# Edits to an antibody Fv against bacterial glutathione S-transferase

Target, bacterial glutathione S-transferase (possibly a single domain): MIAPRLEDCVNDLCPITRRPVSPDALTYYKGKVVGFADRQARDTFLAAMLAFETAIQPPPEVRYSMPLKKRQKELEAA

Starting Fv, with heavy (H:) and light (L:) chains each numbered sequentially: VH: EVQLQQSGAELVRPGASVKLSCKASGYTFTSASMHWVKQTPVHGLEWIGAIVPPFNFAVYNQKFKGKATLTADISSTTAYMELRSLTSEDSAVYFCISYNPATGIDYWGQGTTLTVSS VL: DIVMTQSPSSLAVSAGEKVTLSCKSSQSLYYSELQENLLAWYQQKPGLSPTLLIYWASNRHSGVPDRFTGSGSGTDFTLTITSVQAEDLAVYYCKQSLIGFTFGGGTKLEIK

This is the structural model for those sequences.
Amino acid sequence: MIAPRLEDCVNDLCPITRRPVSPDALTYYKGKVVGFADRQARDTFLAAMLAFETAIQPPPEVRYSMPLKKRQKELEAA
Amino acid sequence: EVQLQQSGAELVRPGASVKLSCKASGYTFTSASMHWVKQTPVHGLEWIGAIVPPFNFAVYNQKFKGKATLTADISSTTAYMELRSLTSEDSAVYFCISYNPATGIDYWGQGTTLTVSS
Amino acid sequence: DIVMTQSPSSLAVSAGEKVTLSCKSSQSLYYSELQENLLAWYQQKPGLSPTLLIYWASNRHSGVPDRFTGSGSGTDFTLTITSVQAEDLAVYYCKQSLIGFTFGGGTKLEIK
């Protein structure tokens, strides 16, 4: 596990609170180090990201009922 | 100490609605997502959905869309789940779960038994 | 959607024996932002809420005895219980938390 470093952080202000980034509240996002005002804001961001990724998943019945040709296209796009 | 205190057992008639509550204490309510899970002998543990309180953002298992509505009140650190158009299939034990992805740790409420009966 | 498959569905063992429970996911549970596999194990004793045993595939939660060991990565995960005790009578569940929650069907452990 490689801990994120403040010197690599791409933002000066917490995107949630608009307060300055704290060195104790960093995380990786899309290969970049992103910072937050406090650990609570960082934790909220992670919870929101996971919830959002879940929300954009396609419906299950579409996958199971789709023609073989369409299903194959989805696998190739992954 | 983290505690999730769920509302008491419910006995309701088919067609009604019910609103279950989950009072959180011992952690920062806005730092974790609140999840809801249904347990029955036939289907085991089924995820209903989650809410991220600061954003009032809820996500649902497709199976429970239209059945469940998740809300949260930050000032009272309480999460709610409303179940509508109740049938006997909704009879189950329902758990709330506080999950912090940054730690990987979660905490479970004691469960609420819902019985839907004529 | 991520499917979680647990095996066996049940087993009975004598106290002091070693048991190995399997949990397989239909896709990798690795989450690069945390550099962890988002897989947890739970113990549910009769009439009680599930309790967290293992998080991030291999981390023992506070107060969990050393005889419980989680291992695996990607799609294949194992819960090992060395020297099973009478109080280990329970149903054991795995759960993924990468895309919502999905629980496995559970493994019922009985003590002969």

All structures and interface effects described here are computed predictions, not measurements.

## H:N100S

H:Asn100, in CDR-H3, hydrogen-bonds to target Asp43. The mutant with serine here is predicted to outperform the starting design, and it becomes the baseline for further edits. The shorter side chain loses the hydrogen bond and only grazes Asp43. That bond appears dispensable, though the contacts do not explain the gain.

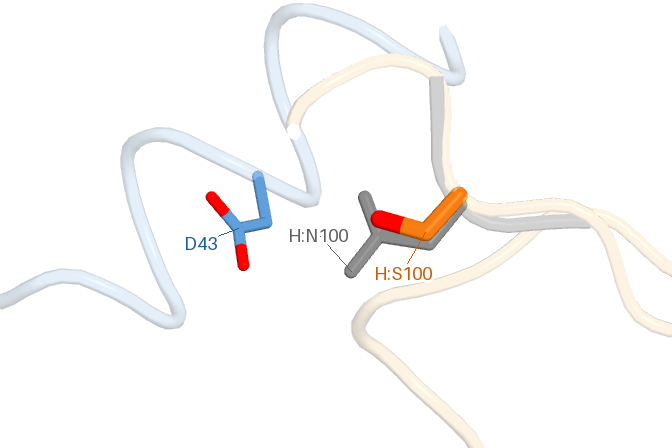
H:N100S beside target Asp43, with the old side chain gray, the new one orange and the target's residues blue. These views use one predicted model apiece and draw its polar contacts as dashes; the text goes by what most predictions agree on, which may be fewer bonds.

## H:A102E and L:Y31F

H:Ala102 in CDR-H3 rests against target Asp43, and L:Tyr31 in CDR-L1 against target Leu50. With both edits the predicted interaction suffers, so the baseline stays.

H:Glu102 reaches target Leu46 and forms a salt bridge with Arg42, but also brings its negative charge close to Asp43. L:Phe31 touches target Met49 and Leu50. Repulsion may outweigh the salt bridge, although the two edits cannot be separated.

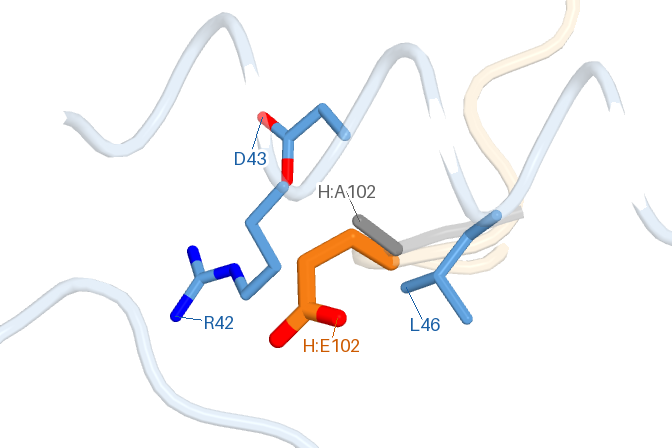
H:A102E with target Arg42, Asp43 and Leu46.

## H:V52F and L:Y31R

H:Val52 in CDR-H2 sits against target Ala48, while L:Tyr31 contacts target Leu50. Relative to the baseline, these edits make the Fv a far poorer predicted binder, and both are dropped.

No reliable complex emerges. Phenylalanine may be too bulky for the space over Ala48, and arginine puts a charge beside a nonpolar leucine. Either could be responsible.

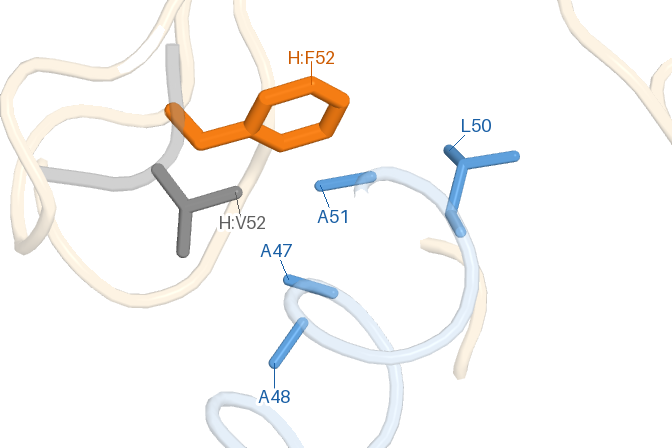
H:V52F with target Ala47, Ala48, Leu50 and Ala51.

## L:E33Y

L:Glu33, in CDR-L1, lies against target Tyr28 and hydrogen-bonds to the backbone of target Lys30. With tyrosine in its place, affinity is expected to decrease, and the glutamate stays.

The ring meets target Tyr29 and Met49, but the Lys30 bond disappears, as does the one from L:Gln35 to the backbone of target Ile2. The new packing probably cannot make up for these polar anchors.

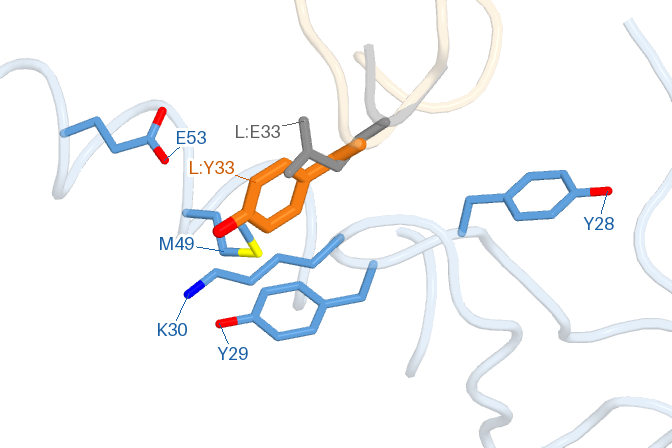
L:E33Y with target Tyr28, Tyr29, Lys30, Met49 and Glu53.

## H:S31T and H:P54K

H:Ser31 in CDR-H1 only brushes target Gln40, Asp43 and Thr44, and H:Pro54 in CDR-H2 leans on Thr44. This mutant outperforms the baseline in the prediction, and both edits carry forward.

H:Thr31 now packs against Gln40, and H:Lys54 keeps the Thr44 contact. Elsewhere, L:Tyr31 gains a hydrogen bond to target Glu53. Threonine's extra methyl group or a less constrained CDR-H2 might help, but this mutant alone cannot tell them apart.

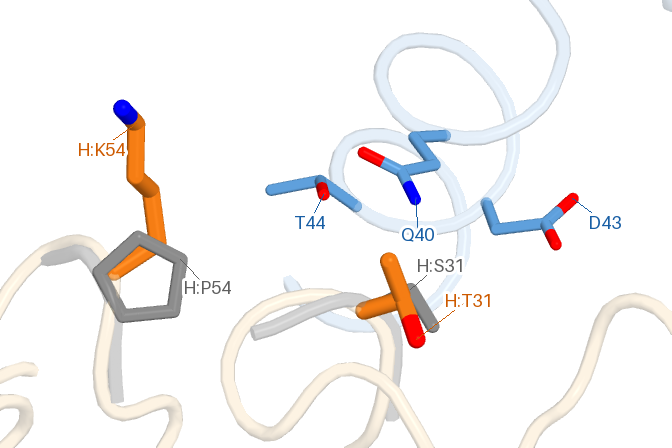
H:S31T and H:P54K with target Gln40, Asp43 and Thr44.

## H:P101K and L:I99V

H:Pro101 in CDR-H3 covers target Leu46, Ala47 and Leu50, and L:Ile99 in CDR-L3 touches target Gln57. The modelled interaction suffers badly under these edits, and neither is kept.

The mutant cannot be placed on the target with confidence. Lysine replaces a rigid ring with a flexible, charged chain over a hydrophobic patch, a plausible cause, though shortening L:Ile99 could contribute.

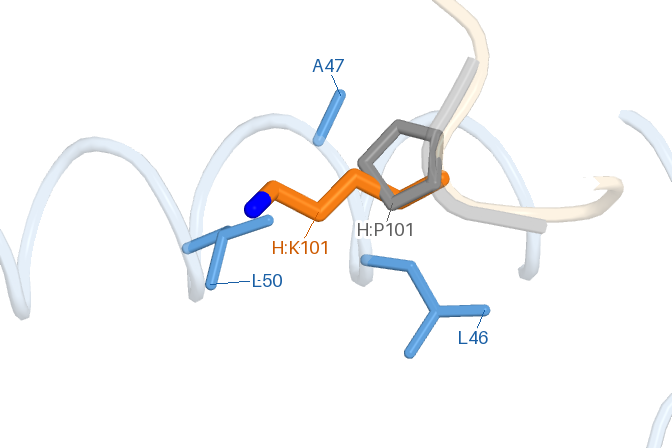
H:P101K laid onto the earlier design's pose, with target Leu46, Ala47 and Leu50.

## H:P101N

The same proline, over target Leu46, Ala47 and Leu50, becomes asparagine. Compared with the baseline, the mutant is predicted to be a much poorer binder and is discarded.

Again there is no dependable binding mode, this time from a single edit. Even an uncharged replacement is costly, perhaps because the loop loses proline's shape and nonpolar surface.

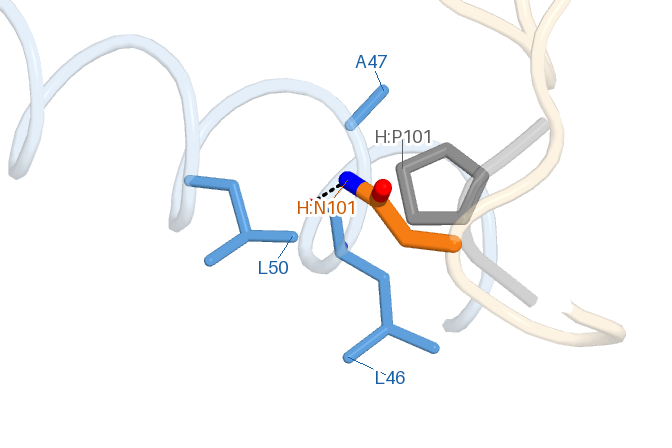
H:P101N with target Leu46, Ala47 and Leu50.

## L:L38V

L:Leu38, in CDR-L1, makes only marginal contact with target Leu50. With valine here, predicted affinity falls sharply, so leucine remains.

Valine has no consistent contact with the target. L:Gln35 loses its contact with target Met1, while L:Glu33 shifts onto target Tyr28 and away from the like charge of Glu53. These movements suggest that the leucine helps position CDR-L1, which could explain so large an effect from so light a contact.

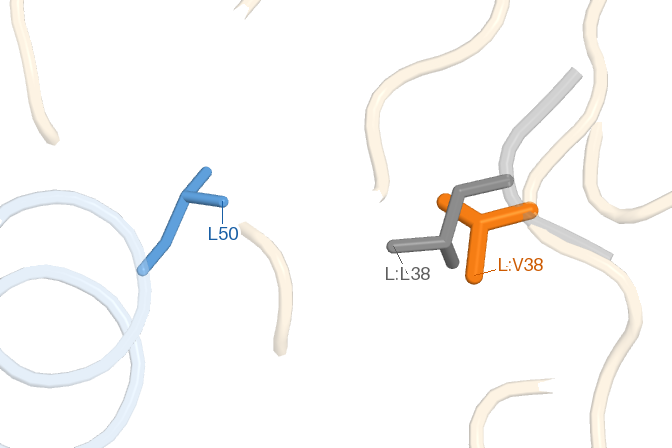
L:L38V with target Leu50.

## H:P101I

Isoleucine replaces H:Pro101 against target Leu46, Ala47 and Leu50. The mutant is computed to underperform the baseline by a wide margin, and proline is retained.

The bound arrangement is once more uncertain. Since isoleucine is nonpolar, hydrophobicity alone seems insufficient. Proline's compact ring and restricted backbone are the likelier requirement, as none of the three replacements offers them.

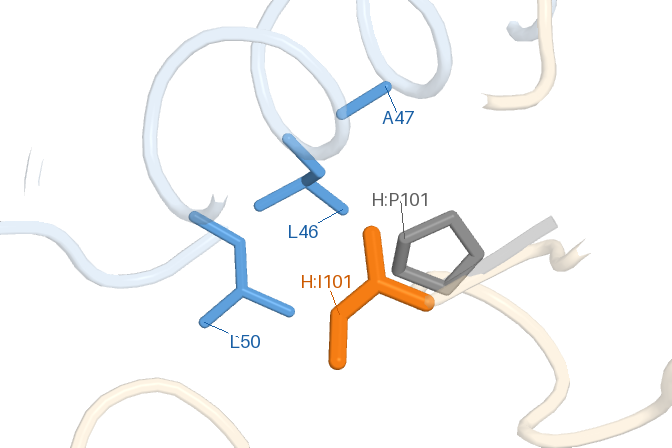
H:P101I with target Leu46, Ala47 and Leu50.

## H:T31S and L:G100P

H:Thr31 packs against target Gln40, and the backbone of L:Gly100 in CDR-L3 hydrogen-bonds to target Thr54. The predicted interaction suffers severely in this mutant, leaving the baseline unchanged.

No convincing complex forms in the model. Serine removes only a methyl group, whereas proline removes the backbone NH and glycine's freedom to bend. The proline is the stronger suspect on chemical grounds, but the pair does not isolate it.

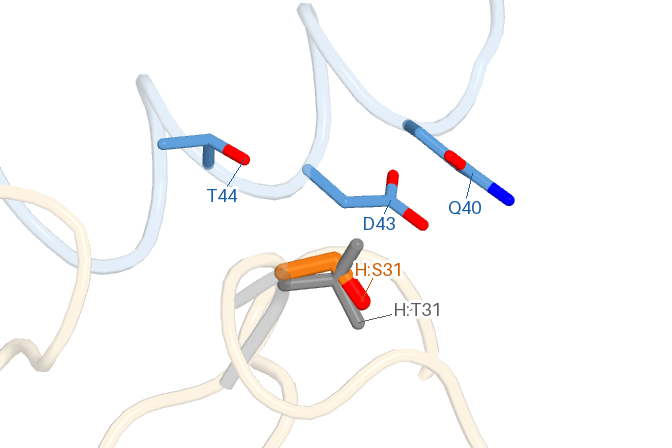
H:T31S with target Gln40, Asp43 and Thr44.

## H:F55H and L:L34P

H:Phe55 in CDR-H2 lies across target Thr44 and Ala48, and L:Leu34 in CDR-L1 meets target Leu46. Against the baseline, these edits give a far weaker predicted binder and are not adopted.

The model settles on no trustworthy placement. Histidine is more polar than phenylalanine, and proline may both distort CDR-L1 and give up the Leu46 contact. Their shares of the loss are unknown.

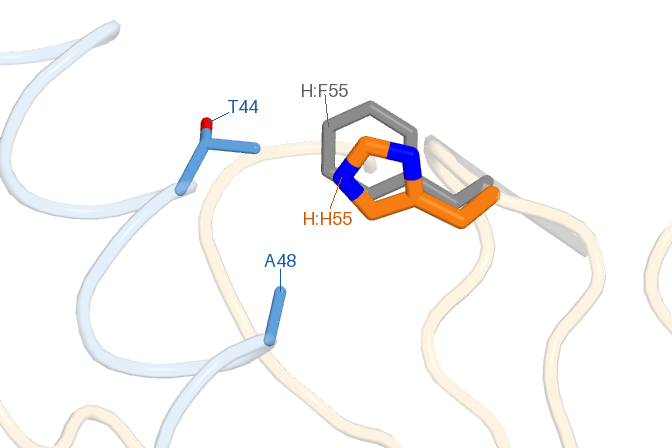
H:F55H laid onto the earlier design's pose, with target Thr44 and Ala48.

## L:E33Q

In the current baseline, L:Glu33 hydrogen-bonds to the target's Lys30 backbone, touches Met49 and sits near the like-charged Glu53. With glutamine here, affinity is predicted to decrease, and the edit is set aside.

Glutamine removes the charge conflict and contacts target Tyr29 and Met49 but, like tyrosine, misses the Lys30 bond. A carboxylate is a stronger hydrogen-bond acceptor than an amide, and that anchor seems worth the nearby repulsion.

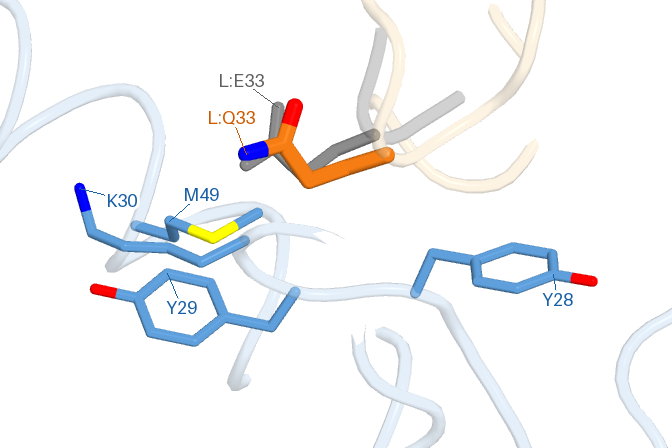
L:E33Q with target Tyr28, Tyr29, Lys30 and Met49.

## H:T31S

H:Thr31, which contacts target Gln40, reverts to serine with no other edit. This mutant roughly matches the baseline in the prediction, and threonine stays.

Serine only skims target Gln40, Asp43, Thr44 and Ala47, while L:Glu33 picks up target Tyr28. The methyl group seems to matter little. This points to H:P54K as the source of the earlier gain, for reasons its contacts do not reveal, and to L:G100P as the cause of that pair's large loss.

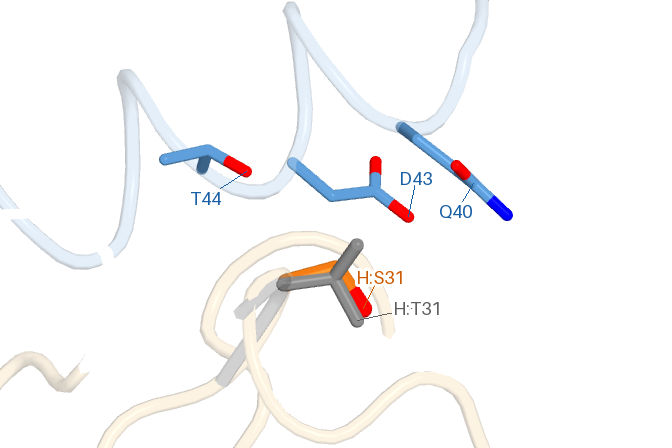
H:T31S with target Gln40, Asp43 and Thr44.

## H:Y99L and L:L98A

H:Tyr99 in CDR-H3 grazes target Leu50, and L:Leu98 in CDR-L3 grazes target Leu50 and Thr54. The computed interaction suffers greatly, and both edits are dropped.

H:Leu99 makes no lasting target contact, while L:Ala98 keeps the faint ones of its predecessor. H:Thr31 gains target Asp43, and L:Glu33 gains target Tyr28. These small shifts hardly explain the loss. Shrinking either side chain may instead remove support from the binding loops.

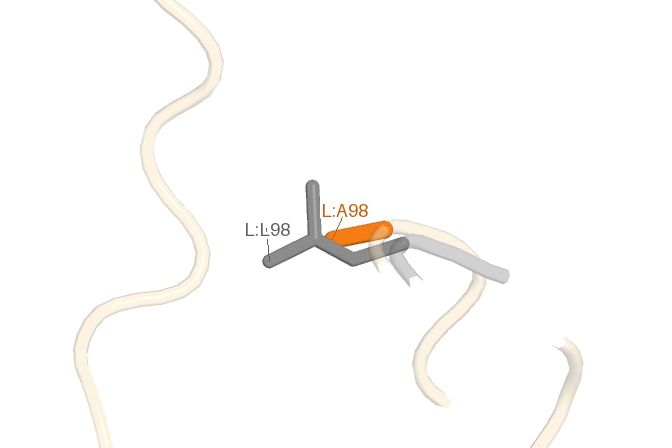
L:L98A, with no target residue close enough to be drawn.

## H:F55Y and L:L38A

H:Phe55 rests on target Thr44 and Ala48, and L:Leu38 is just within reach of target Leu50. Relative to the baseline, the mutant is a much poorer predicted binder and is not carried forward.

Its position on the target is unresolved. Valine at L:38 is already very costly, so the still smaller alanine could account for this. The effect of the added hydroxyl at H:55 remains open.

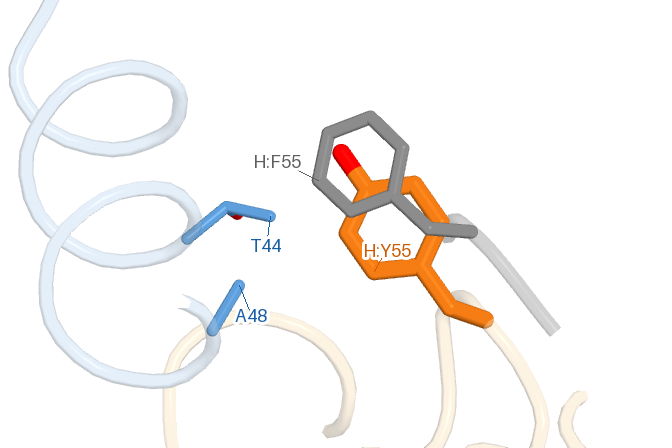
H:F55Y with target Thr44 and Ala48.

## L:Y31L and L:L98I

L:Tyr31 contacts target Met49, Leu50 and Glu53, hydrogen-bonding to the last, while L:Leu98 lightly touches target Leu50 and Thr54. With these edits, affinity is expected to increase, and the mutant becomes the baseline.

L:Leu31 keeps only the Leu50 contact, and L:Ile98 stays as peripheral as before. L:Glu33 gains target Tyr28 and is no longer close to Glu53. A better nonpolar fit or reduced repulsion may help, but similar L:Glu33 shifts accompany L:L38V, so they cannot be the whole explanation. Neither edit can be credited alone.

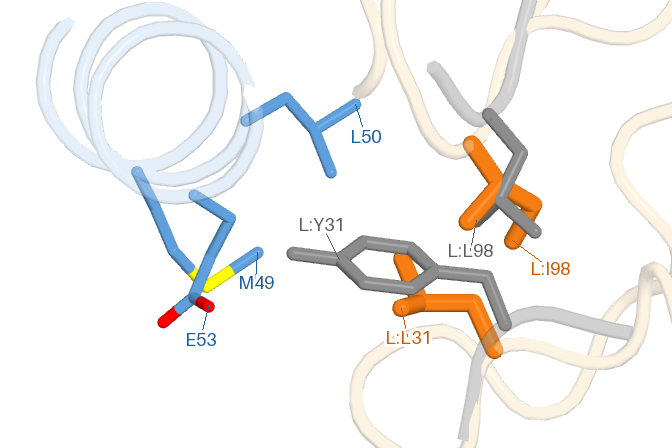
L:Y31L and L:L98I with target Met49, Leu50 and Glu53.

## H:F57Y and L:L31I

H:Phe57 in CDR-H2 covers target Ala51, Phe52 and Ala55, and L:Leu31 packs against target Leu50. The mutant is predicted to fall far short of the baseline, which stands.

H:Tyr57 retains only Ala51, L:Ile31 scarcely reaches Leu50, and L:Glu33 loses its bond to the target's Lys30 backbone. The hydroxyl may suit the nonpolar patch poorly, and isoleucine's earlier branch may spoil the fit. Both sites loosen, so either edit could be at fault.

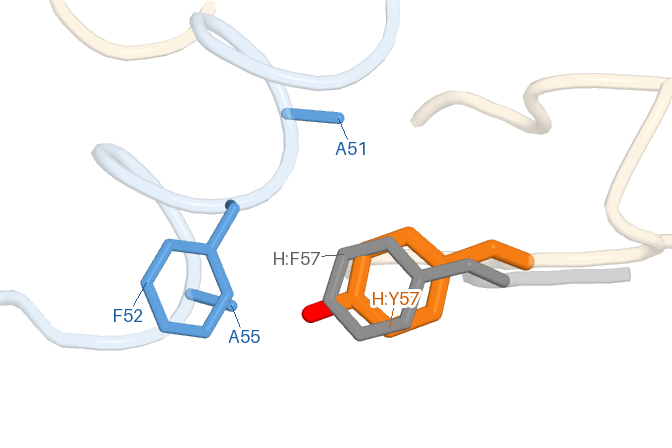
H:F57Y with target Ala51, Phe52 and Ala55.

## The design with H:S31T, H:P54K, H:N100S, L:Y31L and L:L98I

The best design overall carries these five edits. It is predicted to bind far better than the starting Fv, with a confidently modelled interface.

Final sequence: VH: EVQLQQSGAELVRPGASVKLSCKASGYTFTTASMHWVKQTPVHGLEWIGAIVPKFNFAVYNQKFKGKATLTADISSTTAYMELRSLTSEDSAVYFCISYSPATGIDYWGQGTTLTVSS VL: DIVMTQSPSSLAVSAGEKVTLSCKSSQSLYLSELQENLLAWYQQKPGLSPTLLIYWASNRHSGVPDRFTGSGSGTDFTLTITSVQAEDLAVYYCKQSIIGFTFGGGTKLEIK

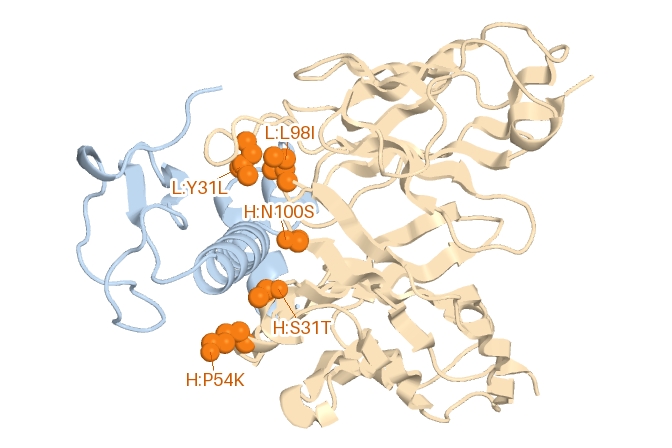
The whole final complex, with the target pale blue, the binder pale orange and the side chains that differ from the start as orange spheres.

## What the target wants from a binder

The predictions favor close nonpolar packing along the target's helical face from Thr44 to Ala55. The clearest requirement is proline at H:101, over target Leu46, Ala47 and Leu50. The preferred design also has a compact valine at H:52, phenylalanines at H:55 and H:57, and leucines at L:31 and L:34, though these are tested only in paired edits. H:Trp47, H:Val59 and L:Ile99 extend the packing around target Thr54.

Polar anchors surround this face. Glutamate is favored at L:33, for the target's Lys30 backbone, and glycine at L:100, whose backbone bonds to Thr54. H:Thr28, H:Thr30 and L:Gln35 also form hydrogen bonds but are untested. Serine is favored over asparagine at H:100, lysine probably over proline at H:54, and H:31 accepts serine or threonine.

The predictions argue against replacing H:Pro101, putting proline at L:100 or shortening L:Leu38. More tentatively, they disfavor an acid beside target Asp43, extra bulk at H:52, polar groups on the hydrophobic face, and trimming H:Tyr99 and L:Leu98 together. A residue that hardly meets the target may still hold a loop in place.